Student: The target is a glutaredoxin domain-containing protein: MNFTVYSKDGCPYCDRIKQVLTLAKLQHVVYDLNTDFNRQEFYEEFGNGATFPQVTCNGKKLGGCTDTVHYLREHNFV
The starting antibody Fv is: VH: EVQLQESGPSLVKPSQTLSLTCSVTGVSITDNFGNWIRKFPGNKFEYMGYILVEPLTEYNPSLKSRISFTRDTSKNQFYLKLNSVTTEDTATYYCAIGIADIWGAGTTVTVSS VL: DVVMTQSPVSLPVSLGDQASISCRSSQSLLKSNESTYLHWFLQKPGQSPKLLIYKVSERYSGVPDRFSGSGSGTDFTFKISRVEAEDLGVYFCFQDSLESSTFGGGTKLEIK

Backbone model:
């Protein structure tokens, strides 16, 4: 299971999902806005109107923090 | 077979702390969210929150100032503490795991002088 | 807080009838690029609640296909195509936003 978190500074939900993945000992990488990607790339990937964070698991788009927590609960990863 | 069982006092006096235990068998709590839900007289449910590990908890905002959850993975238990109870905290308390797909039988707690 | 309002409060039926229960949220549950976490539970007398429908319309494992859910935004509906005696009890909708998750007030399904 490989998670990718698209994150920005000053984002409590970004911090929350990073903490969840770390404490659950789930492999993940964090991409930071303006370090690893820009807003245009973000909207091209996730759609206009997308919010932070966005999370993928093995390439599957899960959505934001709430969607990811629900995914983890449904699949008993946590 | 997964089973949950709530335990704790059935009667608590106002201003005291309510402490409840959820004992889980058949699955490890290490990989599951622990949930607490209560049902008031009159059939109204209130979701109280969840715990994964300390400090990863989410509490109902109305309870946040007086509630805390903990767990003990070696005993396969998770816990509820509710401080400064009043008669309005009289309810049947349920624990659940996962997406609240498996619930305990519930334990009735009365807050009364 | 998101207030969930169920109607009717009580729904008397004969066995074999269709049953329909409404759940309305005070705020839209529709979010761009996200699922709607609206669930339906049944609590039978003397039992703990059971999950029947999750994410608006998906039946939980082992739930008969006579149970269904639908809706979007603020308006959600739970239906039983043919009521059986085992279906009697109180039905609750539940919206699970994790920060402020709330139940509806319940609908008692009972025999006329």
């Amino acid at each position: 299971m490989n998670f990718t978190v698209y994150s920005k500074d000053g984002c409590p939900y970004c911090d929350r999902i990073k903490q969840v993945l770390t404490l659950a000992k789930l492999q993940h990488v964090v991409y930071d806005l303006n370090t690893d990607f820009n807003r245009q790339e973000f909207y091209e990937e996730f759609g206009n109107g997308a919010t932070f964070p966005q999370v993928t698991c093995n390439g599957k788009k899960l959505g934001g923090c709430t969607d990811t927590v629900h995914y983890l609960r449904e699949h008993n990863f946590v | 077979e997964v089973q949950l069982q709530e335990s704790g006092p059935s009667l608590v006096k106002p201003s005291q702390t309510l402490s409840l235990t959820c004992s889980v068998t058949g699955v490890s709590i290490t990989d599951n969210f622990g949930n607490w839900i209560r049902k008031f007289p009159g059939n109204k449910f209130e979701y109280m929150g969840y715990i994964l590990v300390e400090p990863l908890t989410e509490y109902n905002p109305s309870l946040k100032s007086r509630i805390s959850f903990t767990r003990d993975t070696s005993k396969n238990q998770f816990y509820l503490k509710l401080n400064s109870v009043t008669t309005e905290d009289t309810a049947t308390y349920y624990c659940a795991i996962g997406i609240a797909d498996i619930w305990g039988a519930g334990t009735t707690v009365t807050v009364s002088s | 807080d998101v207030v969930m309002t169920q109607s009717p409060v009580s729904l008397p039926v004969s066995l074999g009838d269709q049953a329909s229960i409404s759940c309305r949220s005070s705020q839209s549950l529709l979010k761009s690029n996200e699922s709607t976490y609206l669930h339906w539970f049944l609590q039978k007398p003397g039992q703990s609640p059971k999950l029947l429908i999750y994410k608006v319309s998906e039946r939980y494992s082992g739930v008969p296909d006579r149970f269904s859910g639908s809706g979007s935004g603020t308006d959600f509906t739970f239906k039983i195509s043919r009521v059986e005696a085992e279906d009697l009890g109180v039905y609750f909708c539940f919206q699970d936003s994790l920060e402020s998750s709330t139940f509806g007030g319940g609908t008692k399904l009972e025999i006329k």
Where do they meet?

Tutor: Mainly along two helical stretches of the target, Y13 to L23 and T66 to E74. Target residues have no prefix, H: and L: mark the antibody's heavy and light chains, and numbering is sequential along each. All structures and outcomes here are computed, not measured.

Student: Call the best design so far the template. Would V to M at position H:53, D to Q at L:96 and E to L at L:99 change its binding?

Tutor: Yes, predicted binding weakens. H:V53 lies against L23, L:D96 forms a salt bridge with R73, and L:E99 hydrogen-bonds to Y13. Removing both carboxylates may cost those polar links, but the candidate cannot be placed reliably, so its contacts are unknown.

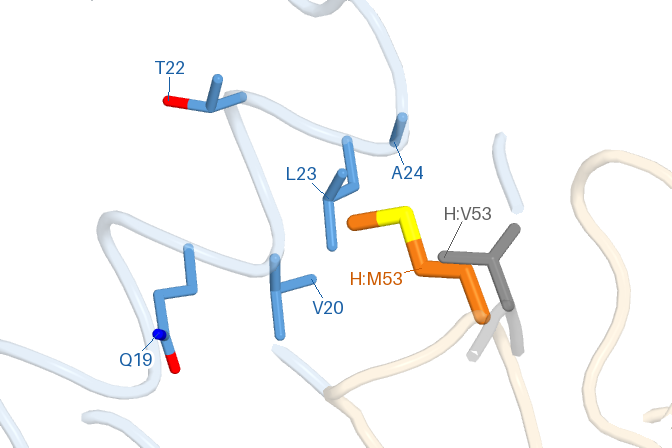
V to M at H:53 overlaid on the template near L23, with the old side chain gray, the new orange and target residues blue. Here and below, any dashes link polar atoms that lie close in one sampled model; some don't hold up in repeat predictions, and the text doesn't count them.

Student: If we introduce F to S at position H:33, L to F at H:52, V to M at H:53 and L to E at L:98, should we expect improvement?

Tutor: No, expect a decline. H:F33 and L:L98 both cover V69, and polar replacements probably suit that hydrophobic spot poorly, though the new pose is uncertain.

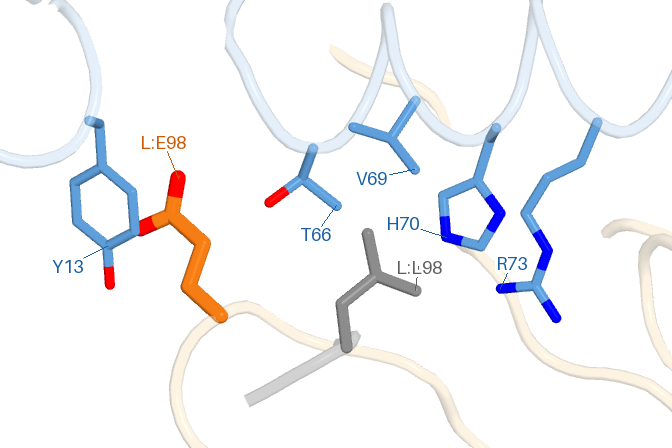
L to E at L:98 overlaid near T66, V69 and H70.

Student: After Y to M at position L:37, K to I at L:55 and L to M at L:98, does binding go down?

Tutor: Yes, it is predicted to. No dependable pose emerges, but methionine lacks the hydroxyl that lets L:Y37 hydrogen-bond to D67, which may contribute.

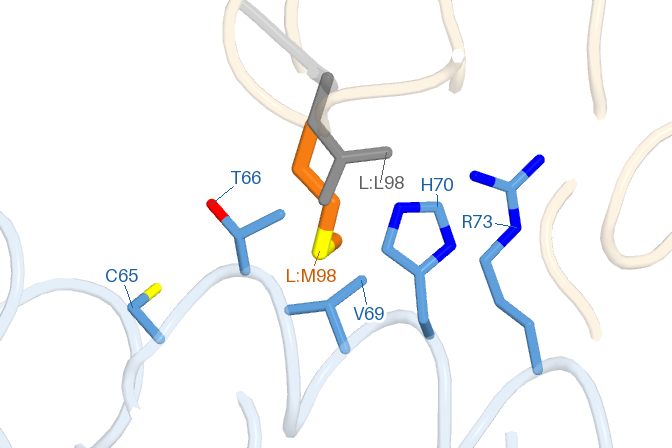
L to M at L:98 overlaid near T66, V69 and H70.

Student: Tighter or looser after F to W at position H:33, T to E at H:57, I to W at H:99 and L to Q at L:98?

Tutor: Looser, as modelled. H:F33 and H:I99 both rest against R73. Two tryptophans might crowd it, although their placement is unresolved.

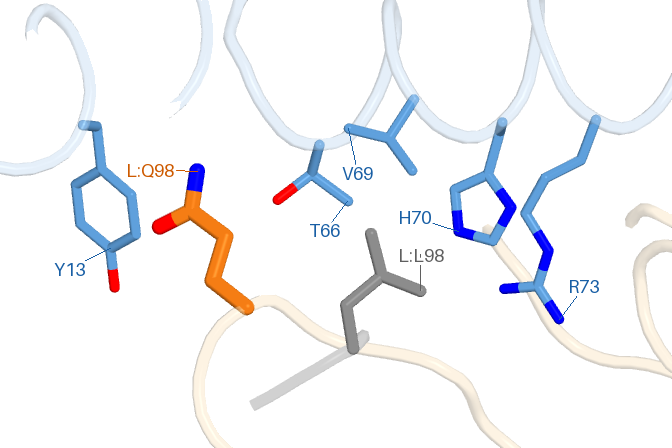
L to Q at L:98 overlaid near V69, H70 and R73.

Student: Would L to I at position H:52, L to F at L:98 and E to P at L:99 alter binding?

Tutor: Yes, it is predicted to weaken. Proline cannot reproduce L:E99's side-chain bond to Y13, and phenylalanine may fit poorly against T66, V69 and H70. Without a trustworthy pose, these explanations remain guesses.

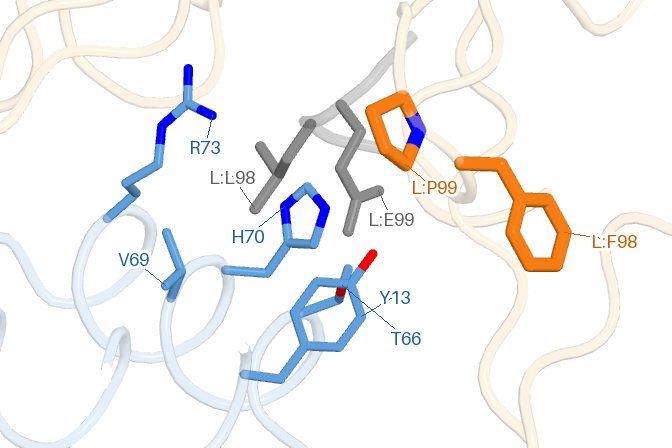
L to F at L:98 and E to P at L:99 overlaid near Y13 and H70.

Student: Should we expect improvement from D to N at position H:31, N to R at H:32, K to H at L:31 and S to N at L:32?

Tutor: Yes, improvement is expected, and this becomes the template. Where H:D31 only grazes the target, H:N31 hydrogen-bonds to N76's backbone and lies against F77, plausibly because an amide can donate a hydrogen bond. H:R32 settles against N76, while the light-chain replacements make little contact. None can be credited alone.

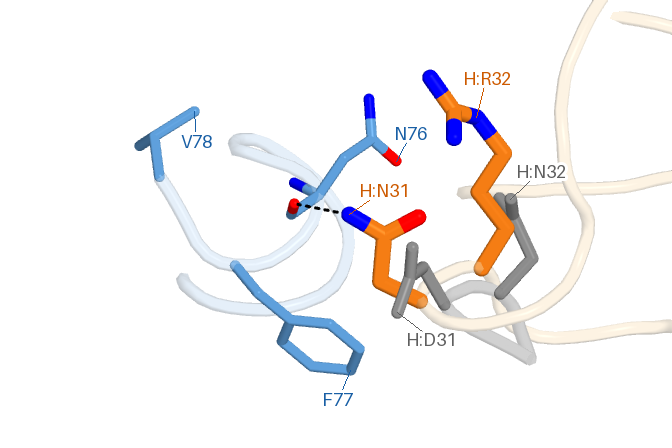
D to N at H:31 and N to R at H:32 beside N76, F77 and V78.

Student: Does binding drop after F to L at position H:33, N to D at L:32 and E to D at L:34?

Tutor: Yes, the predicted drop is large, with no reliable pose. Leucine may cover V69, L72 and R73 less well than H:F33's ring, and L:D32 adds negative charge to a loop already near D67.

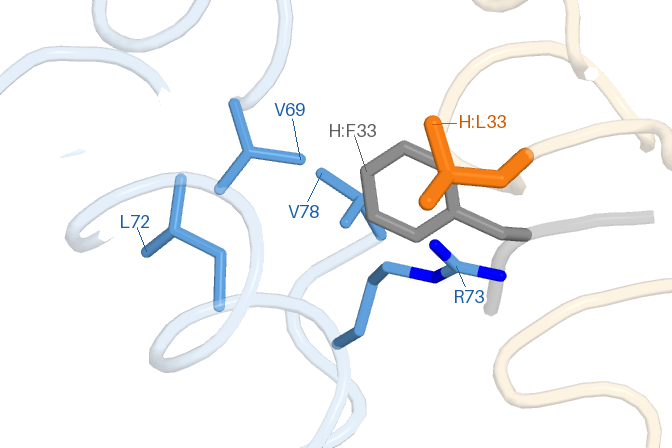
F to L at H:33 beside V69, L72 and R73.

Student: Tighter or looser with Y to A at position H:50, L to V at H:52 and L to D at H:56?

Tutor: Far looser, by prediction. The pose is uncertain, but alanine cannot keep H:Y50's hydrogen bond to R16, valine has less reach toward F77, and aspartate probably suits hydrophobic V20 and L23 poorly.

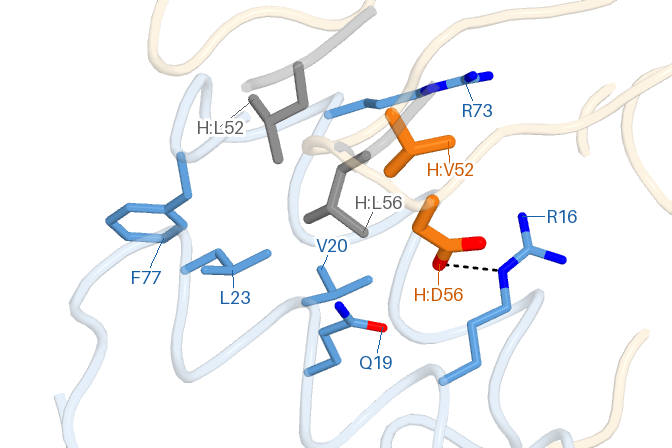
L to D at H:56 and L to V at H:52 beside V20, L23 and F77.

Student: Would F to L at position H:33, G to D at H:98 and I to T at H:99 make a difference?

Tutor: Yes, computed binding is much weaker. All three template residues touch R73, H:G98 through a backbone hydrogen bond. Aspartate might seem a natural partner for arginine, yet may lack room here. No settled pose confirms that.

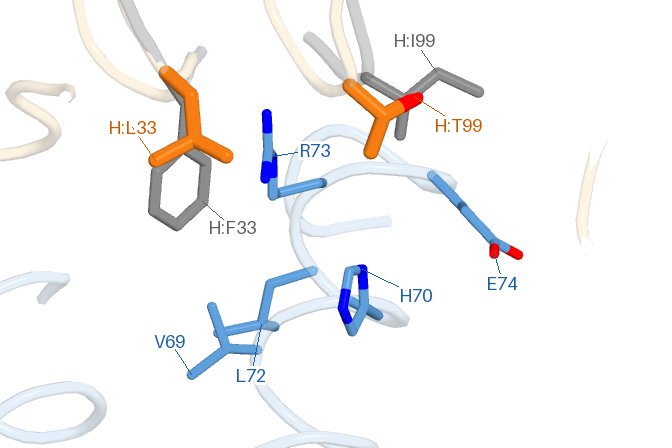
F to L at H:33 and I to T at H:99 overlaid near V69, R73 and E74.

Student: If we introduce L to F at position H:52, A to M at H:100 and D to E at L:96, should binding improve?

Tutor: Yes, a large gain is expected, making this the template. The pose shifts: H:F52 meets A24 and V78 instead of F77, H:N31 bonds to A24's backbone, and H:M100 brushes R73. L:E96 keeps the R73 salt bridge but loses the backbone bond to H70. The larger ring and longer acid may suit this seating, though their effects are not separated.

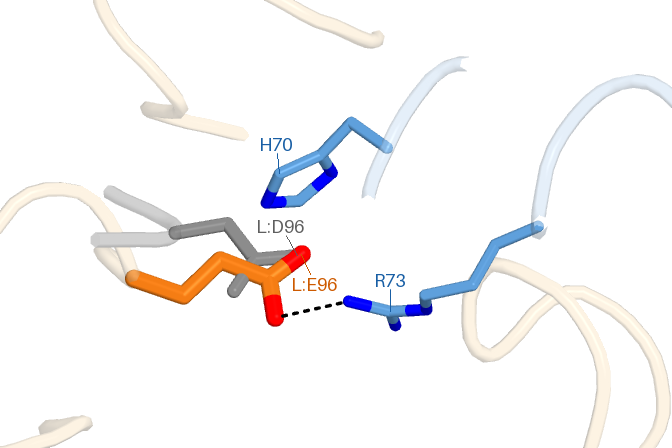
D to E at L:96 beside H70 and R73.

Student: Does binding fall after E to W at position H:58, Y to F at L:37, Y to R at L:54 and K to N at L:55?

Tutor: Yes, it is predicted to fall steeply. In the template, H:E58 and L:K55 form salt bridges with R16 and E74, L:Y37 hydrogen-bonds to D67, and L:Y54 to H70 and E74. Disturbing so many polar links is probably costly, though the new contacts are unknown.

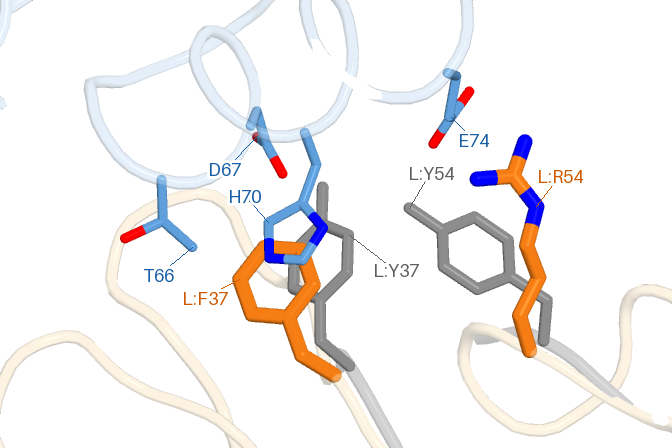
Y to F at L:37 and Y to R at L:54 overlaid near D67, H70 and E74.

Student: Tighter or looser after Y to Q at position L:54, E to D at L:99 and S to T at L:100?

Tutor: Tighter, as modelled, and all three join the template. Framework residue L:Q54 keeps the hydrogen bonds to H70 and E74 with less bulk, L:D99 still bonds to Y13, and L:T100 makes no lasting contact. New packing of H:I99 on H70 and L:Y37 on D67 may outweigh losses such as L:K55's salt bridge.

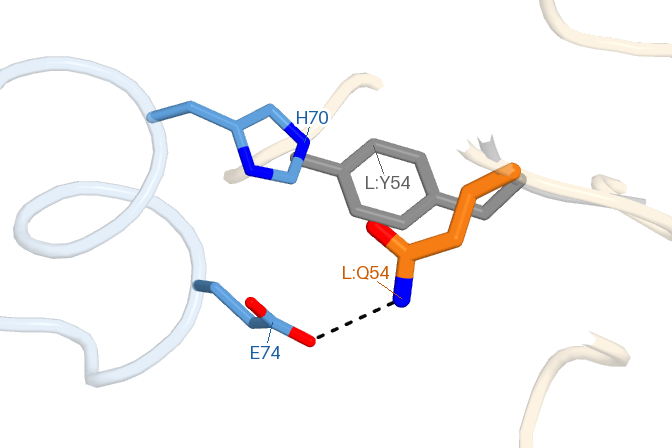
Y to Q at L:54 beside H70 and E74.

Student: Would F to W at position H:33, F to R at H:52 and Y to S at L:37 change binding?

Tutor: Yes, predicted binding is far weaker. H:W33 trades V69 and V78 for L72, H:R52 merely skims A24, and little L:S37 loses the D67 bond and H70 contact. Lost packing is a likely cause.

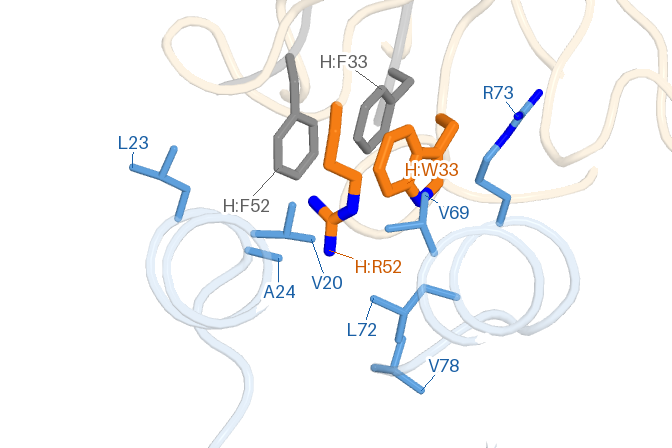
F to W at H:33 and F to R at H:52 beside A24, V69, R73 and V78.

Student: Should E to F at position H:54, M to I at H:100 and S to R at L:35 help?

Tutor: No, expect a large decline. Their own contacts do not explain it: the first two still graze L23 and R73, and L:R35 keeps the backbone bond to D67. Elsewhere, changes are mixed, with H:N31 losing A24 and L:K55 regaining E74.

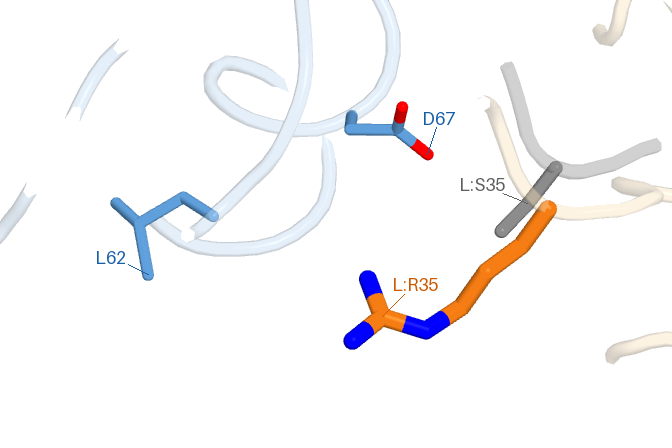
S to R at L:35 beside L62 and D67.

Student: Does binding go down after R to Y at position H:32, M to W at H:100, Q to R at L:54 and K to M at L:55?

Tutor: Yes, sharply in the prediction, and the pose is unresolved. H:R32's contact with V78 and L:Q54's bonds to H70 and E74 are at stake. Both candidates with arginine at L:54 fare badly, but neither isolates it.

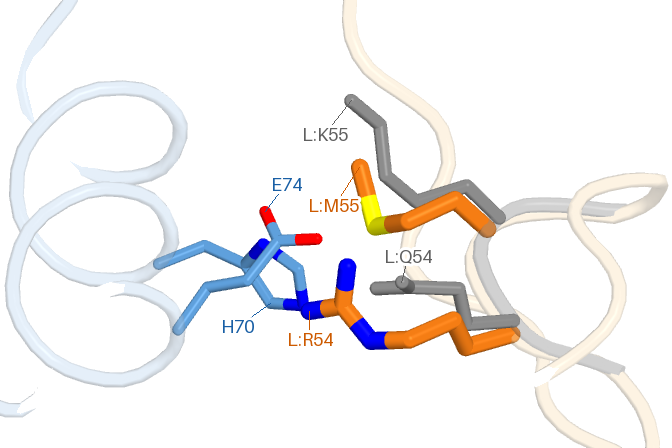
Q to R at L:54 and K to M at L:55 overlaid near H70 and E74.

Student: Tighter or looser after N to I at position H:31, F to W at H:33 and S to T at L:35?

Tutor: Much looser, as computed. H:W33 keeps the same partners, but H:I31 touches A24 without hydrogen-bonding, and L:T35 loses the backbone bond to D67. Those missing bonds may matter.

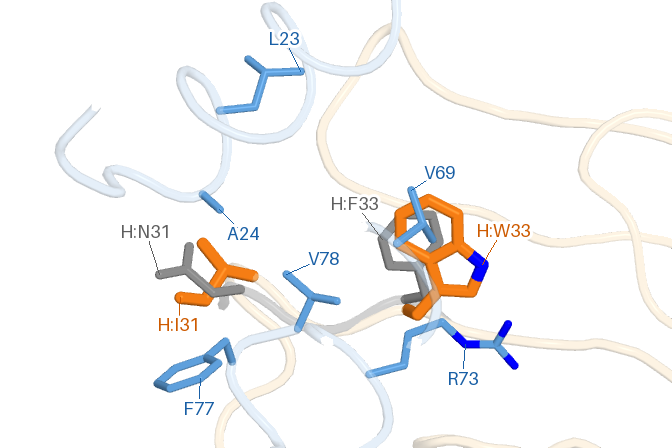
F to W at H:33 and N to I at H:31 beside A24, V69 and R73.

Student: Which design comes out best?

Tutor: The template completed by L:Q54, L:D99 and L:T100, predicted to bind far better than the start: VH: EVQLQESGPSLVKPSQTLSLTCSVTGVSITNRFGNWIRKFPGNKFEYMGYIFVEPLTEYNPSLKSRISFTRDTSKNQFYLKLNSVTTEDTATYYCAIGIMDIWGAGTTVTVSS VL: DVVMTQSPVSLPVSLGDQASISCRSSQSLLHNNESTYLHWFLQKPGQSPKLLIQKVSERYSGVPDRFSGSGSGTDFTFKISRVEAEDLGVYFCFQESLDTSTFGGGTKLEIK

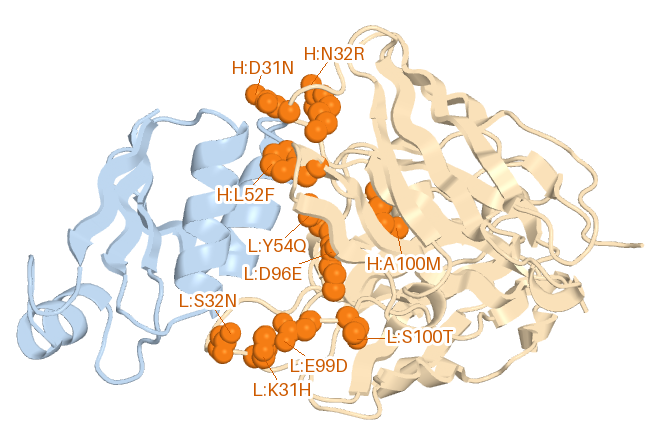
The final complex, target pale blue and binder pale orange, with side chains that differ from the start as orange spheres.

Student: What does this target want from a binder?

Tutor: The predictions favor surrounding R73 with phenylalanine at H:33, glycine at H:98, isoleucine at H:99 and an acid at L:96. They favor hydrophobic cover from H:F52 on A24 and V78, and from H:V53 and H:L56 on L23. Polar partners complete the interface: H:N31 for A24's backbone, H:Y50 and H:E58 for R16, L:S35 and L:Y37 for D67, L:Q54 for H70 and E74, and an acid at L:99 for Y13.

Since replacements always come in groups, single-position advice is tentative. Still, the predictions disfavor resizing H:F33, putting charges on hydrophobic contacts, and giving up hydrogen-bonding groups for nonpolar ones.